The binder covers an exposed strand edge of cyclic pyranopterin monophosphate synthase, together with the helical surface beside it. All structures and effects on binding described here come from computational prediction, and none has been measured.

Target sequence: MELTHFNEEGRARMVEVTEKQETVRTAVAAGEITMRPETLELILDKKVAKGDVLAVAQVAGIMAAKKTGDLIPMCHPLNLTGVDISFTIKVPDTIEAKAKVTCVGKTGVEMEALTAVSVTLLTIYDMVKAVEKGMVIKNIRLLEKTGGKSGDYRREE

The starting design is a 66-residue minibinder: RRFRIEIRAEALPDDGILVWVEVIDLDTGRGRLSWSIARLAPDAAQARRAIREIRREAREFIRRNR

Backbone model:
């Protein structure tokens, strides 16, 4: 017979579960959308009929970060204190998106950052798909995370 | 290589002030976006702070890409 919660480490409970404290937490995620060079030129020249693609995608990403708790079932709703959506244009064929999310809380915001990047890129695809259905969203990943008691994370590339 | 920084802000009725900062590469024809960032600030004071912080980031991007 064995009891399930008492052995060698039965008395040493994980402190992090019962004593987590509110800290400033940040996360940065990134992703990419690739396309034909001609499609990228249309986006940058603002000649896509649906309007300013990159500005609309940035708004969508910011809103998605705030709504992550509605989309990812195991994420708690959080009051975010900052969301930045940035683009780096990688000529001739790629837009890289990054999301930096900040909150004060007991849980990290890596899912909020990842969701923000994902929705940003999906919005670009949606607005531009009449021009090119073959665009590829790829490489959505966490770049860094700070503020947790378990330490920081930074992706090595 | 020459760049221009463009800044725009827009108030949202119930959701604060949206700030955009764009870096335009002037050596590509009529100018072409190279980098941009958007942030939602809760009020005007925070929007002004955001503009200062992001302008600094834009200058850093320009320095790395000059």
């Amino acid at each position: 017979m064995e009891l399930t919660h008492f052995n060698e480490e039965g008395r040493a409970r994980m402190v992090e579960v019962t004593e987590k404290q509110e800290t400033v937490r940040t996360a940065v995620a990134a992703g990419e959308i690739t396309m034909r060079p001609e499609t990228l030129e249309l986006i940058l020249d603002k000649k896509v009929a649906k309007g300013d693609v990159l500005a609309v995608a940035q708004v969508a990403g910011i809103m998605a970060a705030k709504k992550t708790g509605d989309l990812i079932p195991m994420c708690h709703p959080l009051n975010l204190t900052g969301v930045d959506i940035s683009f780096t244009i990688k000529v001739p064929d790629t837009i890289e998106a990054k999301a930096k999310v900040t909150c004060v809380g007991k849980t990290g915001v890596e899912m909020e950052a990842l969701t923000a990047v994902s929705v940003t890129l999906l919005t670009i695809y949606d607005m531009v798909k009449a021009v090119e259905k073959g665009m590829v969203i790829k490489n959505i990943r966490l770049l860094e995370k700070t503020g947790g008691k378990s330490g920081d994370y930074r992706r090595e590339e | 290589r020459r760049f221009r920084i463009e800044i725009r802000a827009e108030a949202l009725p119930d959701d604060g002030i949206l700030v955009w900062v764009e870096v335009i590469d002037l050596d590509t024809g009529r100018g072409r976006l190279s980098w941009s960032i958007a942030r939602l600030a809760p009020d005007a004071a925070q929007a002004r702070r955001a503009i200062r912080e992001i302008r600094r980031e834009a200058r850093e991007f320009i320095r790395r890409n000059r």

The binder's third strand runs along the target's edge, pairing backbone to backbone at S34, S36 and A38 with target I89, F87 and I85, respectively. Near one end, binder R32 and L33 rest on target L44. At the other, binder R39 forms a salt bridge with target D84, and L40 lies against target I62. From the second strand, binder W20 reaches A55 and Q58 on a target helix. Each trial makes its substitutions in the running best, which at first is the starting design.

In the E22→I/L33→F variant, predicted recognition of the target is far poorer than in the running best. On the second strand, E22 only grazes target K46, and isoleucine finds no lasting partner. F33 extends the leucine's contact with target L44 to L54, F87 and I89, but binder W35 loses its contact with target T88. The ring may be too bulky for the strands to sit well together, though the two substitutions cannot be separated.

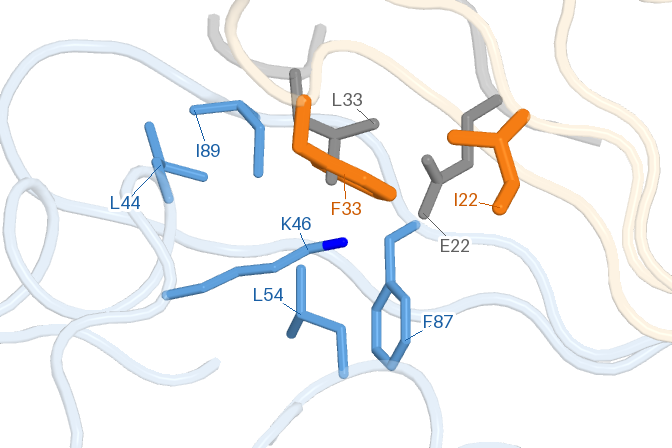
L33→F and E22→I near target L44, K46, L54, F87 and I89, with old side chains in gray, new ones in orange and target residues in blue. Only one of the repeated predictions is pictured each time, with dashes for its possible hydrogen bonds; some don't hold up in repeat predictions, and the text doesn't count them.

With S34→G, the binder is predicted to bind the target less tightly. The backbone hydrogen bond to target I89 survives, so the contacts do not explain the loss. Glycine is flexible and a poor strand former, and it may leave the pairing edge less well ordered.

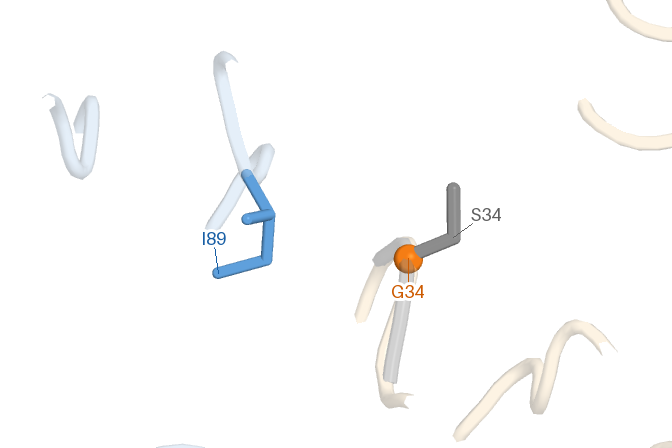
S34→G beside target I89.

The binder bearing L18→R/R39→Y is expected to stick to the target far worse than the running best. It has no reliable modelled placement. L18, on the second strand, lightly touches target V59 and I62, so arginine brings a charge toward a nonpolar patch. Tyrosine meanwhile removes the charge that pairs with target D84. Either could contribute.

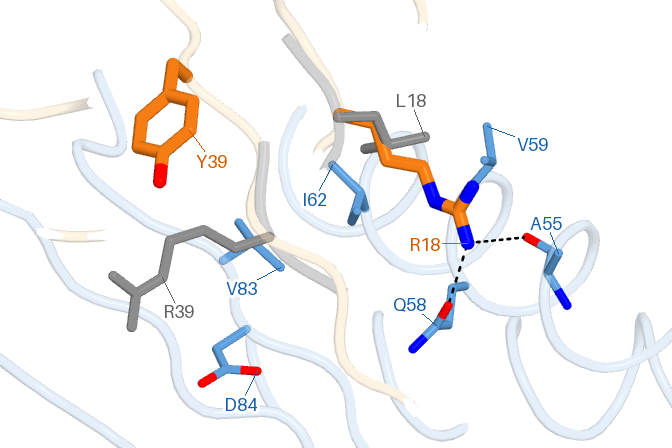
L18→R and R39→Y with target A55, Q58, V59, I62, V83 and D84.

If L40→K goes ahead, the running best is predicted to remain much the better binder. L40 sits at the end of the pairing strand against target I62, and with lysine there the complex takes no dependable arrangement. A charged group probably suits this hydrophobic spot poorly, especially with target K66 one helical turn along.

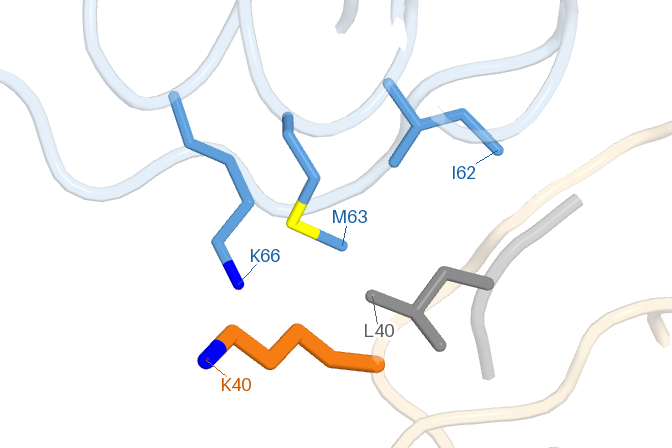
L40→K laid onto the earlier design's pose, with target I62, M63 and K66.

Relative to the running best, W35→Y strengthens the predicted association with the target. The tryptophan lies on target T88, whereas the tyrosine lies on S86, further along the same face of the strand. Binder L12 gains contact with target V59, and binder E57 no longer sits near the like-charged target D84. R39 stops packing on D84 but keeps its salt bridge. The smaller ring may let the binder settle more comfortably, and this variant becomes the running best.

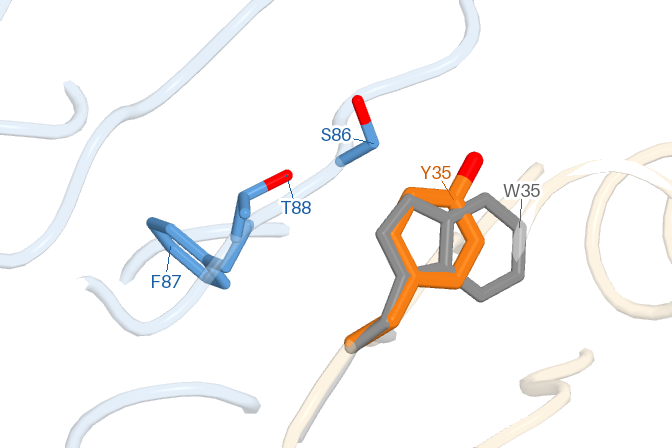
W35→Y with target S86, F87 and T88.

In the L33→D/I54→K variant, modelled recognition is far poorer than in the running best. L33 nestles against target L44 and I89, while aspartate merely brushes F87 and I89. The neighbouring backbone bond from binder S34 to I89 disappears, as do the contacts of Y35 with target S86 and L12 with target V59. On the binder's helix, K54 turns a faint contact with target D84 into a salt bridge, and binder D15 pairs with target K66. These gains do not compensate, plausibly because a carboxylate among hydrophobic residues unsettles the strand pairing.

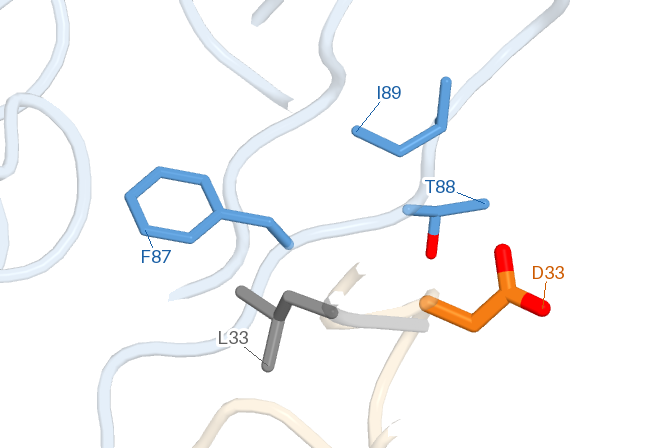
L33→D with target F87, T88 and I89, the old binder laid onto the new pose.

With S34→E, the binder appears in the model to bind about as tightly. The backbone bond to target I89 is unchanged. Binder E22 gains a salt bridge to target K46 but also approaches the negative target D52. Position 34 seems to work through its backbone and to tolerate a longer, charged side chain. The running best keeps its serine.

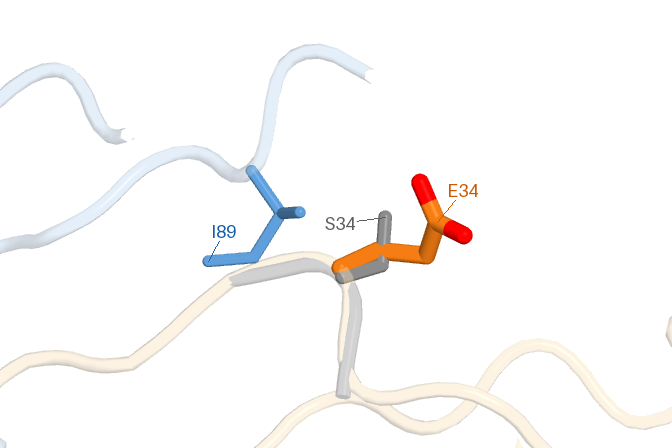
S34→E beside target I89.

The binder bearing F61→L is predicted to stick worse than the running best. F61, on the binder's helix, has only marginal contact with target T88, and leucine has no steady contact at all. Binder L12 and L18 also both come off target V59, which suggests that the ring helps support the sheet carrying them.

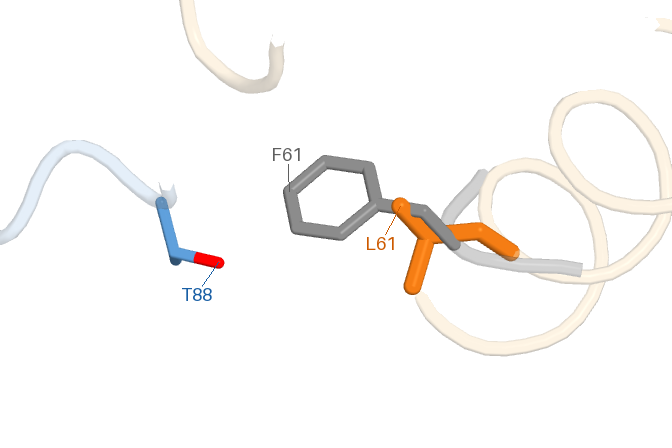
F61→L near target T88.

If R39→Y goes ahead alone, the running best is expected to remain the better binder. The tyrosine rests on target G82 and V83, but the salt bridge to D84 is gone. Binder E22 again approaches both K46 and D52 on the target. The new packing seems an inadequate replacement for the charge pair.

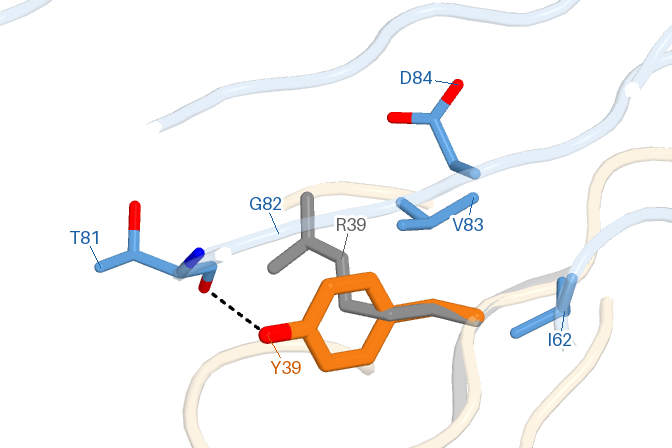
R39→Y with target I62, T81, G82, V83 and D84.

Relative to the running best, W20→S/S34→A strengthens the computed association. Serine gives up the tryptophan's packing on target A55 and its hydrogen bond to Q58, while A34 retains the backbone bond to target I89. No new contact accounts for the gain. Removing a large ring might ease the fit against the target helix, but neither substitution is tested alone. Both are carried forward, joining Y35 in the running best.

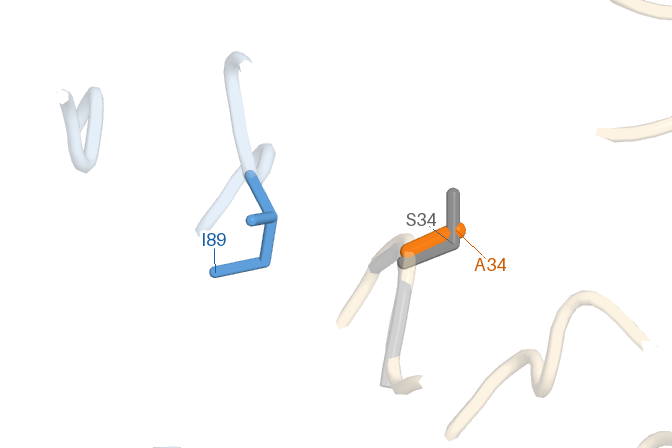
S34→A beside target I89.

In the I54→Y variant, predicted recognition roughly equals that of the running best. Isoleucine hardly reaches target D84 from the binder's helix, whereas tyrosine packs against it and forms a hydrogen bond. Binder E53, however, now lies near that same negative charge, which may offset the benefit. The substitution is not kept.

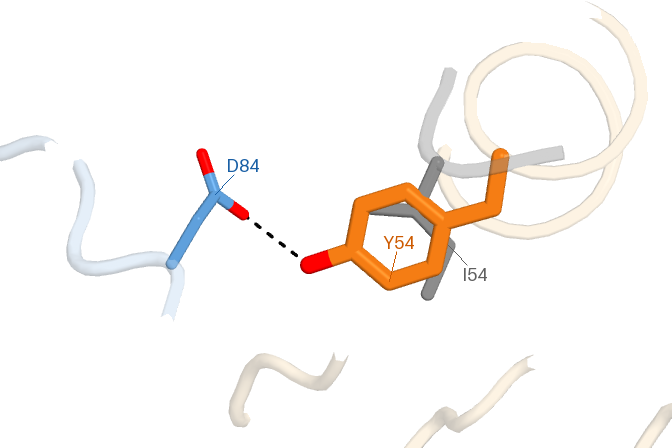
I54→Y near target D84.

With A38→L, the binder is predicted to bind less tightly. Like alanine, leucine touches target Q58 and keeps the backbone bond to I85. Binder R30 gains a salt bridge to target D45, but L12 loses target V59. The larger side chain probably crowds the space beside the target helix and nudges the binder's sheet away.

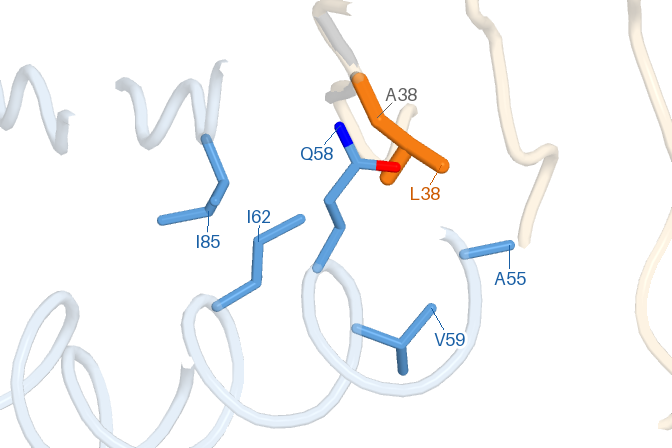
A38→L with target A55, Q58, V59, I62 and I85.

The binder bearing R32→Q/A38→I is expected to stick far worse than the running best. On the pairing strand, R32 lies across target L44 and V91, while the shorter glutamine reaches only L44. I38 keeps the backbone bond and adds packing on target I85, yet binder L12 again leaves V59. This fits crowding at position 38, though the lost arginine may share responsibility.

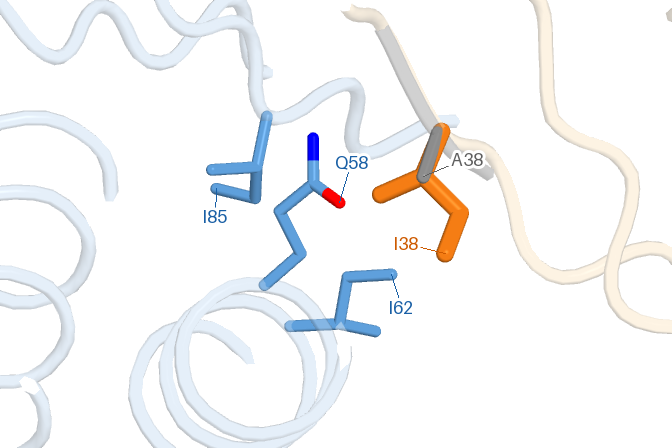
A38→I with target Q58, I62 and I85.

If L18→F/R39→L goes ahead, the running best is predicted to be the better binder by a wide margin. The variant cannot be placed on the target with confidence. Leucine at 39 cannot pair with target D84, and phenylalanine adds bulk where L18 already meets target V59. Their separate costs are unknown.

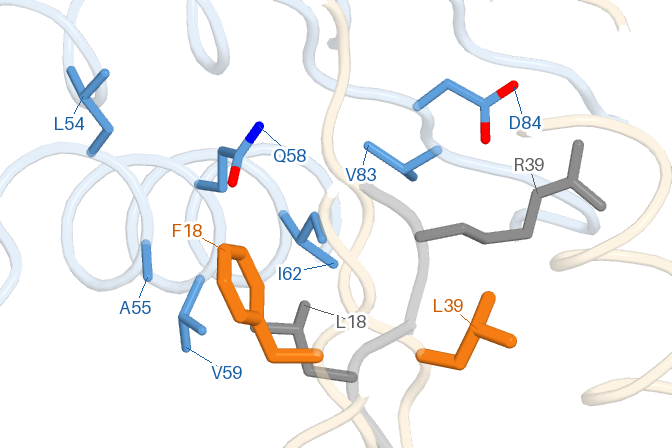
L18→F and R39→L laid onto the earlier design's pose, with target L54, A55, Q58, V59, I62, V83 and D84.

Relative to the running best, A34→G/R39→F greatly weakens the predicted association. Again no trustworthy arrangement emerges. Glycine at 34 and an aromatic residue at 39 were each unfavorable alone in earlier designs. Together they may loosen both ends of the pairing strand, at target I89 and at D84.

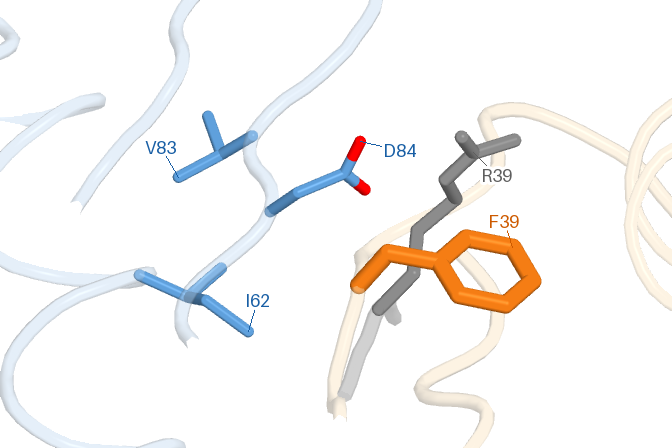
R39→F with target I62, V83 and D84.

In the E22→D/A34→T variant, computed recognition is about equal to that of the running best. The shorter acid loses a slight contact with target K46, and threonine preserves the backbone bond to I89. This supports a permissive position 34, with glycine the exception among the residues tried. Neither substitution is retained.

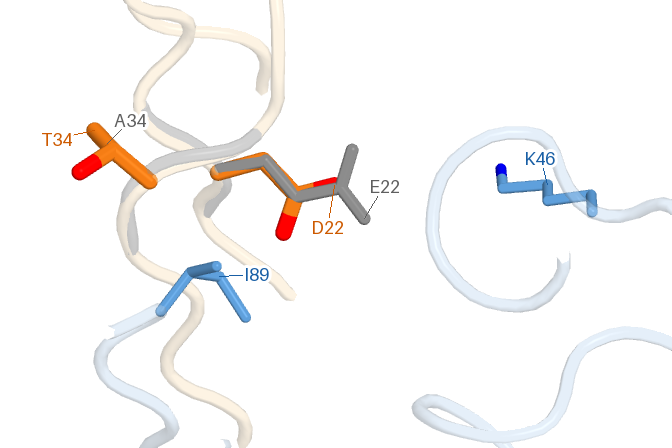
A34→T and E22→D with target K46 and I89.

With L33→M/Y35→M, the modelled binder appears to bind less tightly. M33 keeps target I89 but trades L44 for L54. M35 gives up the ring's contact with target S86 and only skims F87 and T88. Binder E22 pairs with target K46 and R39 packs on D84, but E57 moves back near D84's negative charge. Two flexible side chains may fit this edge less snugly than leucine and tyrosine.

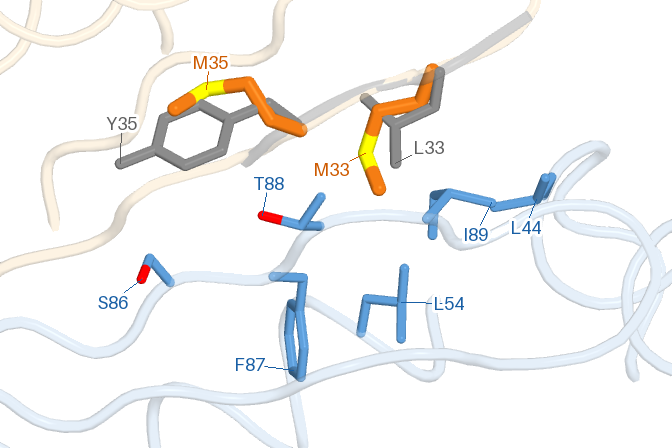
L33→M and Y35→M with target L44, L54, S86, F87, T88 and I89.

The binder bearing L33→Q/Y35→L is predicted to stick far worse than the running best. Polar Q33 loses the firm packing on target L44 and I89, and L35 loses target S86, leaving both with only glancing contacts. Binder L12 also parts from target V59. A salt bridge from binder R30 to target E41 and extra packing of R39 on D84 do not make up the difference. As with aspartate, polarity at 33 is a likely liability, although it is never tested alone.

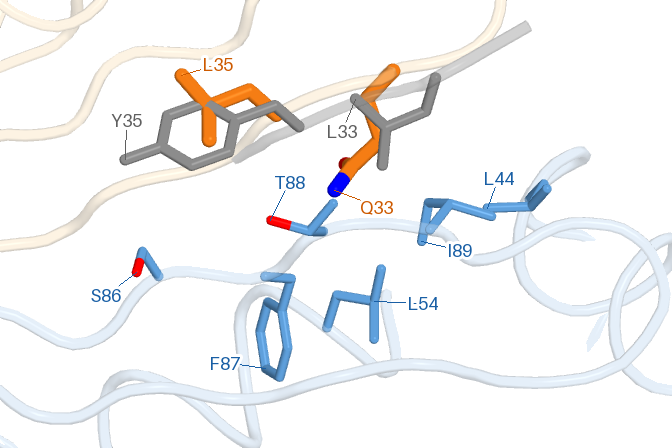
L33→Q and Y35→L with target L44, L54, S86, F87, T88 and I89.

If I37→S/R39→Y goes ahead, the running best is expected to stay far ahead. I37 spans target D84 and S86, while serine touches only S86. Y39 exchanges the D84 salt bridge for contact with target G82, so both positions let go of D84. Peripheral salt bridges, from binder E22 to target K46 and binder R30 to target D45, bring no rescue. The drop exceeds that for R39→Y alone in an earlier design, suggesting that I37 contributes too.

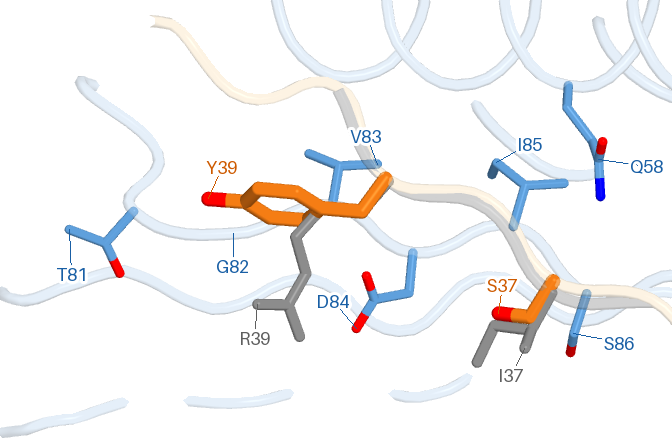
I37→S and R39→Y with target Q58, T81, G82, V83, D84, I85 and S86.

The best design overall carries W20→S/S34→A/W35→Y. It has a confidently modelled interface and is predicted to bind far better than the starting design.

Final sequence: RRFRIEIRAEALPDDGILVSVEVIDLDTGRGRLAYSIARLAPDAAQARRAIREIRREAREFIRRNR

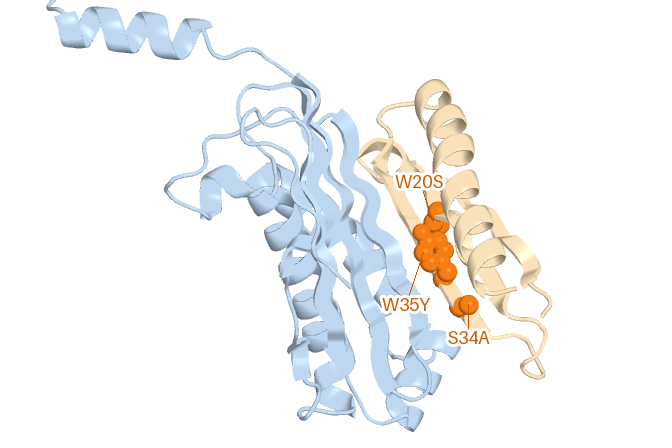
The final complex, with the target in pale blue, the binder in pale orange and side chains that differ from the start as orange spheres.

The predictions favor a binder whose third strand pairs with target I89, F87 and I85 through the backbone at positions 34, 36 and 38. Position 34 accepts alanine, serine, threonine or glutamate, while 38 does best as a small alanine. S36, which is never varied, also hydrogen bonds to target Q58. Along this strand, the favored side chains are R32 across target L44 and V91, leucine at 33 against L44 and I89, tyrosine at 35 over S86, and isoleucine at 37 over D84 and S86. R39 supplies the positive charge for target D84, and L40 the hydrophobic contact with I62. Beyond the strand, binder L12 and L18 cover target V59, apparently supported by F61, and position 20 can be small, at least alongside A34.

The same predictions argue against glycine at 34, bulk at 38, lysine at 40 and removing the charge at 39. Polar or aromatic residues at 33 also look unfavorable, though that evidence comes from paired substitutions. Extra contacts and peripheral salt bridges do not compensate, in these models, for a disturbed fit along the strand.